# A helical minibinder for a GAF domain

A phenylalanine sits among leucines on a helical face of the target, a GAF domain-containing protein from Actinomycetes. The binder is a 66-residue miniprotein. All structures and binding effects described here are computed, not measured.

Target sequence: KTNLARFTGTMQGQRDIRSVAELITDGLTPLVGAQYGAFYLAEEGPQGTVLARISAYGGQGGTAAETAAEEGGRDGGRDGGGPARVRLGESLVGQAARSRRTVTVDDLPPDYATIGSGAGATHARSVLILPIALEEWLLGVMEFASVHPFSAVHRDLLEQFAEACGVNIGTLLANARTD

Starting binder sequence: MLDAIEVLKRYANELKEKNPEDYKKQMKMIEEFEEEIKKHPEDESENEIKFFKLLQELLEQIVKNA

In silico complex, binder last:
Amino acid sequence: KTNLARFTGTMQGQRDIRSVAELITDGLTPLVGAQYGAFYLAEEGPQGTVLARISAYGGQGGTAAETAAEEGGRDGGRDGGGPARVRLGESLVGQAARSRRTVTVDDLPPDYATIGSGAGATHARSVLILPIALEEWLLGVMEFASVHPFSAVHRDLLEQFAEACGVNIGTLLANARTD
Amino acid sequence: MLDAIEVLKRYANELKEKNPEDYKKQMKMIEEFEEEIKKHPEDESENEIKFFKLLQELLEQIVKNA
Repeated sequence: KTNLARFTGTMQGQRDIRSVAELITDGLTPLVGAQYGAFYLAEEGPQGTVLARISAYGGQGGTAAETAAEEGGRDGGRDGGGPARVRLGESLVGQAARSRRTVTVDDLPPDYATIGSGAGATHARSVLILPIALEEWLLGVMEFASVHPFSAVHRDLLEQFAEACGVNIGTLLANARTD
Repeated sequence: MLDAIEVLKRYANELKEKNPEDYKKQMKMIEEFEEEIKKHPEDESENEIKFFKLLQELLEQIVKNA
């Protein structure tokens, strides 16, 4: 019953949260000068919280955008199956989620994220990762990667957006539960 | 920035069936912003802040009408 409720919770609620995640990655990634953006939704499971990447923008060498767009687009990424999942504390994303604090790294190793464009592939050098929470409720994580450092202005705008996102996503998830 | 405006329009279209009045309001705001950018493309910081506010407003409307 509990497992069925998680999978068969409102289909409209599932589409609504995916639309919000896509709006976030599609809208904010270029705004802040990033070439890669991703949204991870926090899922509660029997072994604790897991962050599922349900939307991504710009991952030419990866499969994040296809995976996020295609629920189970294993062939995209094309080897591992469903959306990337990160446990709390794992990687930079999981660390931001556990700490509930923004994580910034400006000297990323070359294999952290590959950014592709029409002209060719390159590697992200900076990442900015922001947890999304409503009070004590961890709802998700936003991740942006760029070949340039993120400006203080863009970091400030993103932190303000993450606060607003927490309220809106919390409301959306609460409404989906009551359907 | 013009590509980003198209993102706003695409997601505003999700309101069209559920709440035509909110749809019209959001599209008007987005189109006015688009014209403002064309007139003053040099105001990058101000345009980014306004885009950010429009995105936040649109997200709120999508959630409200979900």

That phenylalanine is the target's Phe161. The binder's third helix lays Phe52, Leu55 and Leu59 against it and the surrounding nonpolar residues, while its first helix runs past the target's Asp26. Each mutant is built on the baseline, meaning the best design so far, and compared with it.

## The rim of the site

True or false: with Arg10Val+Glu60Phe, the binder is predicted to bind less well than the baseline? True, so the baseline stays. In the first helix, Arg10 forms a salt bridge with the target's Asp26, which valine cannot replace. In the third, Phe60 packs against the target's Asn168 and Leu172, where glutamate only grazed Asn168, but the binder's Leu59 and Val63 lose their contact with that asparagine. Either mutation could be responsible.

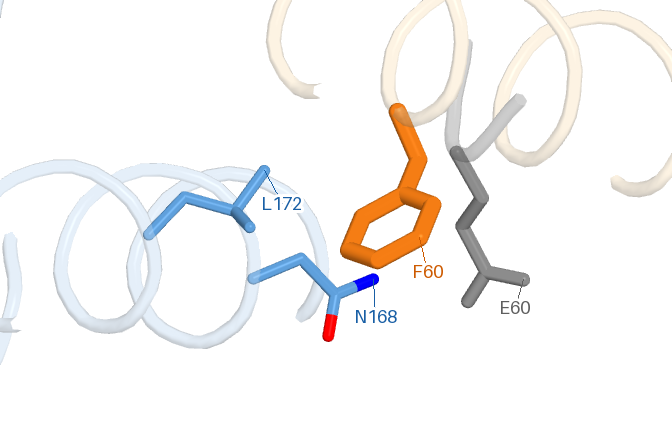
Glu60Phe beside the target's Asn168 and Leu172, with the old side chain gray, the new one orange and target residues blue. Throughout, dashed lines are the polar contacts of just the one model drawn; the text goes by what most predictions agree on, which may be fewer bonds.

Does Ala4Ser weaken or strengthen predicted binding? It strengthens it, and the mutant becomes the baseline. Ala4, early in the first helix, has no lasting target contact. Serine brushes the target's Gly27 and Pro30, and the binder's Leu55 now packs against Gly27 too. Glycine leaves its backbone exposed, which may suit a small polar neighbor.

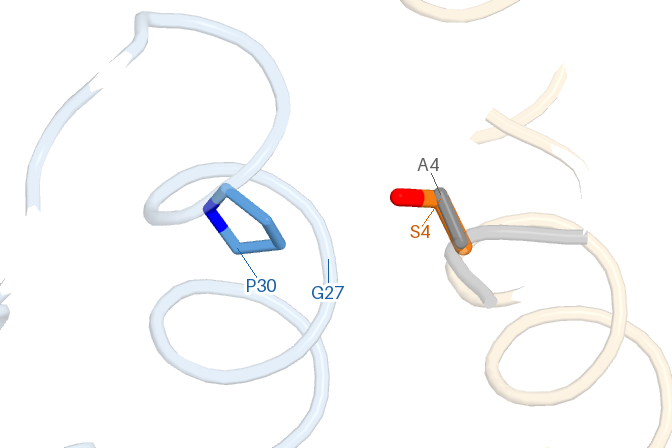
Ala4Ser near the target's Gly27 and Pro30.

Is Glu6Ala+Gln56Thr likely to make the binder stickier? No, likely less sticky, and both mutations are dropped. Position 6 makes no steady contact either way. Gln56, in the third helix, rests on the target's Phe161 and Ala164, whereas threonine hardly reaches them. Its shorter, branched side chain, also less suited to a helix, is a plausible cause, though it is not tested alone.

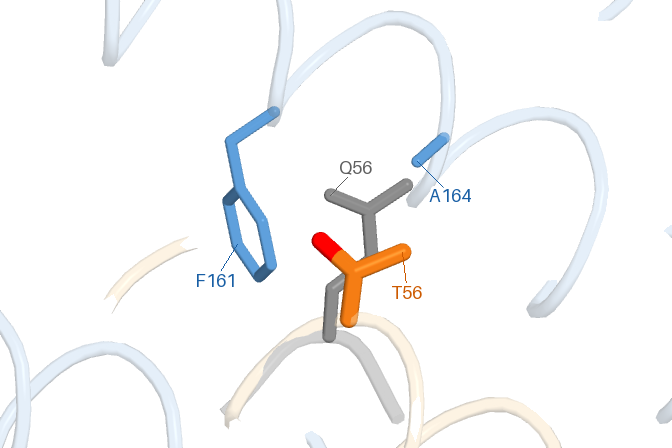
Gln56Thr with the target's Phe161 and Ala164.

## The third helix and the nonpolar patch

True or false: Met1Trp+Glu48Phe+Leu58Val+Leu59Asn lowers predicted binding? True, by a wide margin, and the baseline is kept. In the baseline, Met1 touches the target's Leu31, Glu48 hydrogen-bonds to its His154, Leu58 meets its Leu23, and Leu59 lies against its Val20, Ile24 and Asn168. The mutant has no reliably modelled position on the target. A polar asparagine on nonpolar surface may be costly, but so may the new rings or the shorter valine.

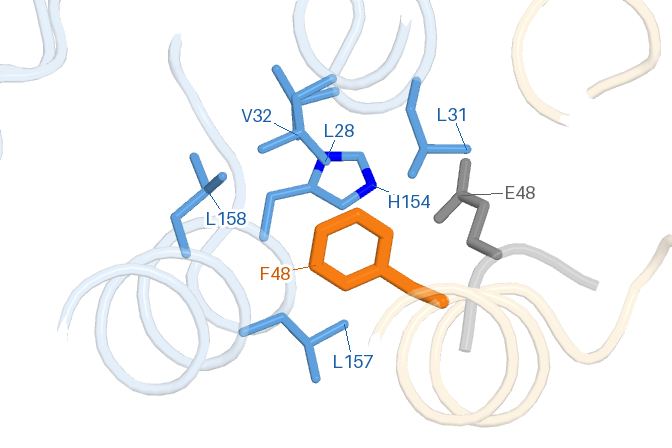
Glu48Phe among the target's Leu31, Val32, His154 and Leu157.

Does Gln56His+Glu60Gln weaken or strengthen modelled binding? It strengthens it, and both mutations join the baseline. His56 keeps glutamine's packing against the target's Phe161 and Ala164 and adds a hydrogen bond to its Asn168. Position 60 loses its charge and still only skims Asn168. A ring that both packs and hydrogen-bonds seems suited to this partly polar edge, although the two mutations share the credit.

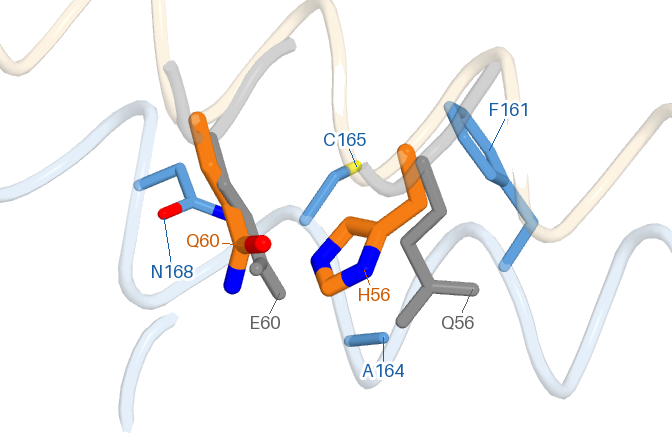
Gln56His+Glu60Gln with the target's Phe161, Ala164, Cys165 and Asn168.

Is Met1His+Leu55Lys+Leu59Asn+Gln60His likely to make the binder stickier? No, likely far less sticky, so it is set aside. No dependable binding arrangement emerges. The baseline's Leu55 sits centrally against the target's Leu23, Gly27, Leu28 and Phe161, where lysine would probably bury an unpaired charge. Leu59 again turns polar, and histidines replace Met1, beside the target's Leu31, and the peripheral Gln60. The lost leucines are the likeliest explanation, but neither is isolated.

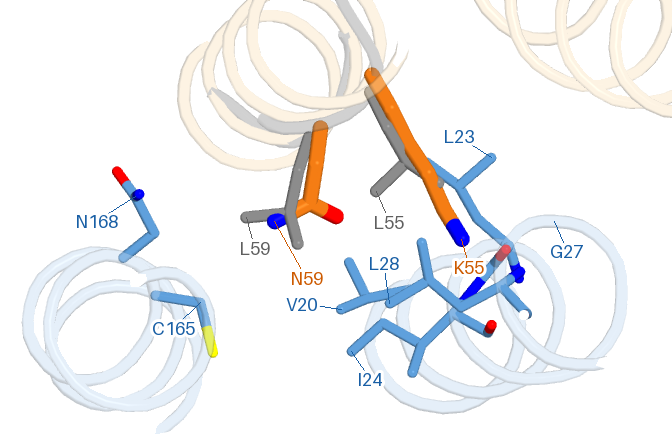
Leu55Lys and Leu59Asn, overlaid on the baseline's pose, near the target's Val20, Leu23, Ile24 and Leu28.

## Around the target's His154 and Pro30

True or false: with Glu48Ala, the binder is expected to bind less well than the baseline? True, much less well, and the baseline stands. Glu48, near the start of the third helix, packs against and hydrogen-bonds to the target's His154. Alanine only grazes the target's Leu157. Farther away, the binder's Glu14 loses a hydrogen bond to the target's Ser19, and its Lys18 a salt bridge to the target's Asp16. In this baseline, the glutamate may help steady the whole binder.

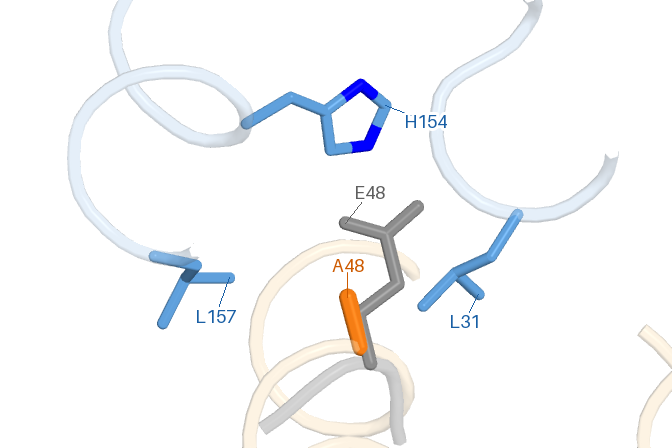
Glu48Ala beside the target's Leu31, His154 and Leu157.

Does Asp3Glu+Gln26Ile+Ile37Val+Glu48Ala weaken or strengthen predicted binding? It strengthens it, and all four mutations carry forward. Asp3 has no steady contact, but the longer Glu3 packs against the target's Pro30 and hydrogen-bonds to its Tyr57. The binder's Ser4 also gains a hydrogen bond to the backbone of the target's Gly27. Positions 26 and 37, in the second helix, stay off the interface, and Ala48 again gives up the hydrogen bond to His154.

Since Glu48Ala alone is predicted to be harmful, its companions evidently compensate. The new contacts at the start of the first helix are a plausible reason, though effects on the fold cannot be excluded.

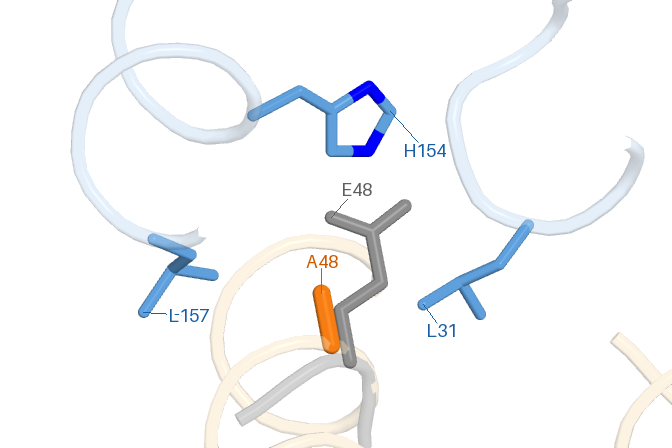
Glu48Ala in the four-mutation design, with the target's Leu31, His154 and Leu157.

Is Glu3Met+Ser4Ile+Arg10Val+Leu58Ser likely to make the binder stickier? No, likely far less sticky, and the baseline is retained. The mutant cannot be placed on the target with confidence. Its nonpolar replacements cannot supply Glu3's hydrogen bond to the target's Tyr57, Ser4's to Gly27 or Arg10's salt bridge to Asp26. Meanwhile, serine replaces a leucine that covers the target's Leu23. Each change looks mismatched to its surroundings, but their shares are unknown.

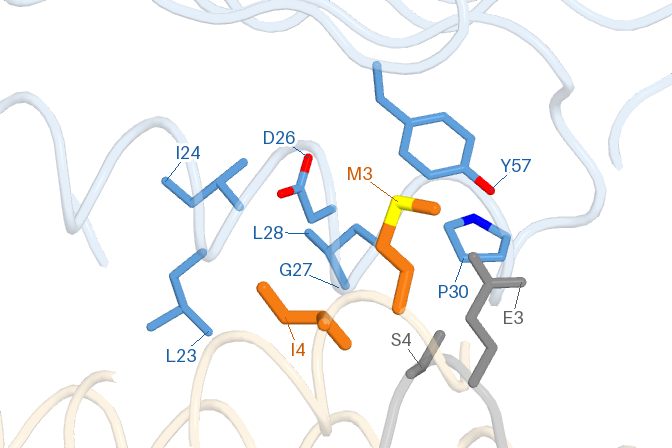
Ser4Ile and Glu3Met, overlaid on the baseline's pose, near the target's Asp26, Gly27, Pro30 and Tyr57.

## The first helix and the outer surface

True or false: Lys64Arg reduces predicted binding? False; it is about the same, and the baseline keeps Lys64. Neither side chain, near the end of the third helix, makes steady contact with the target, and the positive charge is preserved.

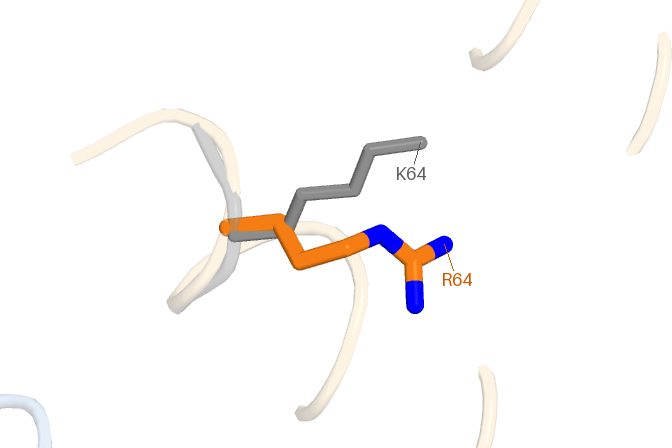
Lys64Arg, with no target residue close enough to draw.

Does Ser4Thr weaken or strengthen computed binding? It weakens it, so Ser4 stays. Threonine packs against the target's Pro30 but loses serine's packing and backbone hydrogen bond at Gly27. The neighboring binder residue, Glu3, also loses the target's Pro30 and Tyr57. The extra methyl group may be too much for this close approach, and a hydrogen bond gained between the binder's Tyr11 and the target's Asp26 does not make up for it.

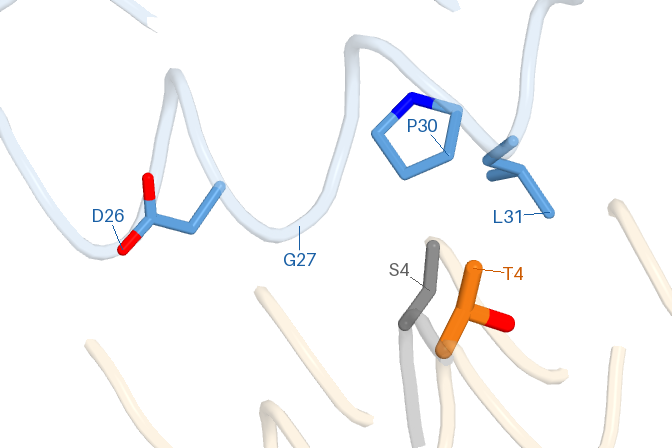
Ser4Thr with the target's Asp26, Gly27, Pro30 and Leu31.

Is Glu31Leu likely to make the binder stickier? No, likely about unchanged, and it is not kept. This second-helix position has no steady target contact as either residue, so the added nonpolar surface has no partner on the target.

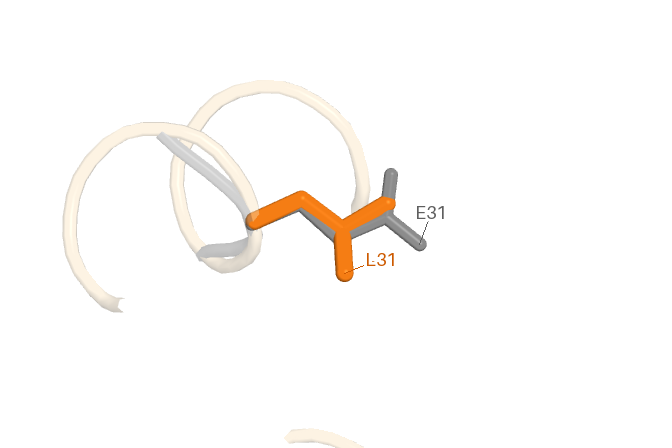
Glu31Leu, with no target residue near enough to show.

True or false: with Leu8Ile+Tyr11Gln+Glu14Arg+Ala48Met, predicted binding falls below the baseline's? True, far below, and none of these mutations is kept. Ile8 packs more fully against the target's Leu23. Gln11 retains tyrosine's hydrogen bond to the target's Glu22 but not its packing there. Arg14 gains a hydrogen bond to the target's Ser19 and a salt bridge to Glu22, and Met48 settles against the target's Leu31, His154 and Leu157.

However, the binder's Ile49 loses the target's Leu157, and its Phe51 loses Leu28. Disturbed central packing or the missing tyrosine ring may matter, but the contacts do not readily explain so large a drop.

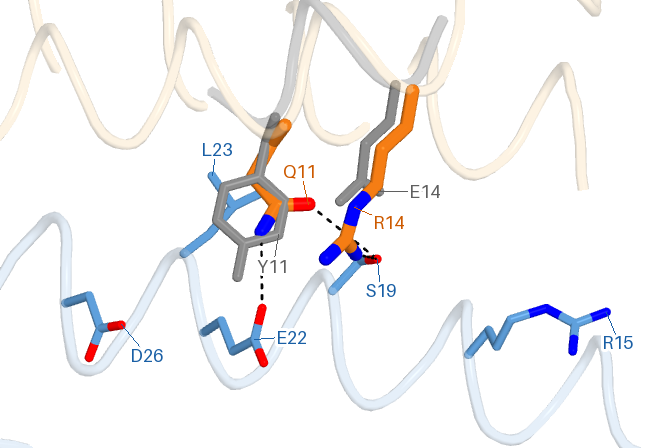
Tyr11Gln and Glu14Arg near the target's Ser19, Glu22 and Leu23.

Does Glu14Asp weaken or strengthen predicted binding? Neither; it holds roughly steady, and the baseline keeps Glu14. Glutamate only just reaches the target's Ser19, and the shorter aspartate makes no lasting contact. That marginal touch apparently contributes little.

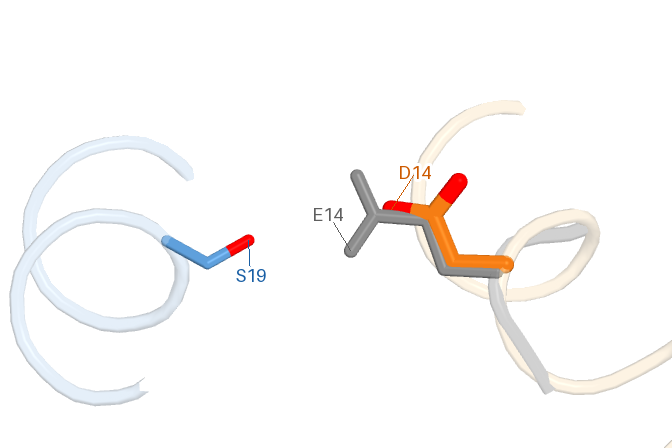
Glu14Asp near the target's Ser19.

Is Tyr11Trp+Leu55Phe+Ile62Phe+Val63His likely to make the binder stickier? No, likely much less sticky, so the baseline remains. The binder adopts a different pose. Position 11 leaves the target's Ser19, Glu22 and Leu23 for the patch around Leu157 and Phe161. Phe55 keeps the target's Leu28 and Phe161 but loses Leu23. Phe62 moves to the target's Leu31, and His63 leaves Asn168 and Thr171 for Gly27, Pro30 and Leu31. Together, the larger side chains may not fit the original arrangement.

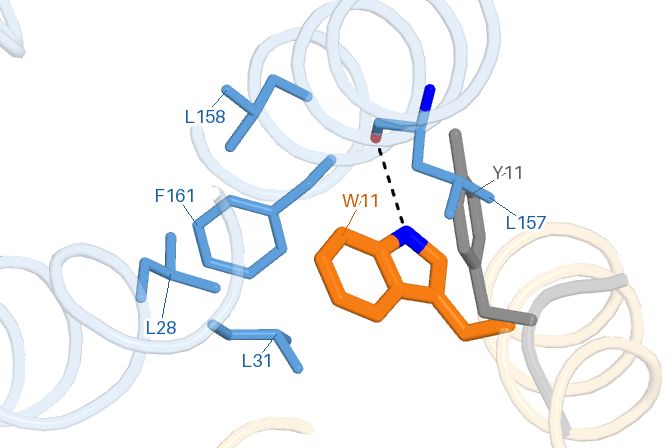
Tyr11Trp with the target's Leu28, Leu31, Leu157 and Phe161, the baseline overlaid on the mutant's pose.

## The whole interface

The best design carries Asp3Glu+Ala4Ser+Gln26Ile+Ile37Val+Glu48Ala+Gln56His+Glu60Gln. It is predicted to bind far better than the starting binder, and its interface is modelled with confidence.

Final binder sequence: MLESIEVLKRYANELKEKNPEDYKKIMKMIEEFEEEVKKHPEDESENAIKFFKLLHELLQQIVKNA

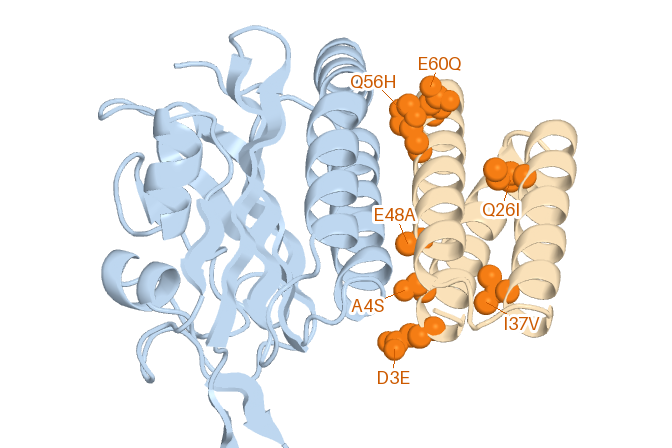
The final complex, with the target pale blue, the binder pale orange and side chains that differ from the start as orange spheres.

The predictions favor a nonpolar third helix, with the binder's Phe51, Phe52, Leu55, Leu58 and Leu59 covering the target's Val20, Leu23, Leu28, Leu31, Leu157 and Phe161. At that patch's edge, they favor His56, paired with Gln60, where it can pack and hydrogen-bond to the target's Asn168.

Along the first helix, they favor a small serine at position 4 against the target's Gly27. The best design also has Glu3 reaching the target's Tyr57, Arg10 pairing with its Asp26 and Tyr11 lying against its Glu22 and Leu23, though none of these is tested alone.

The predictions argue against threonine at position 4, against removing Glu48 without compensating changes, and against combinations that make the central leucines polar or crowd the interface with rings. The single swaps at binder positions 14, 31 and 64 make little predicted difference.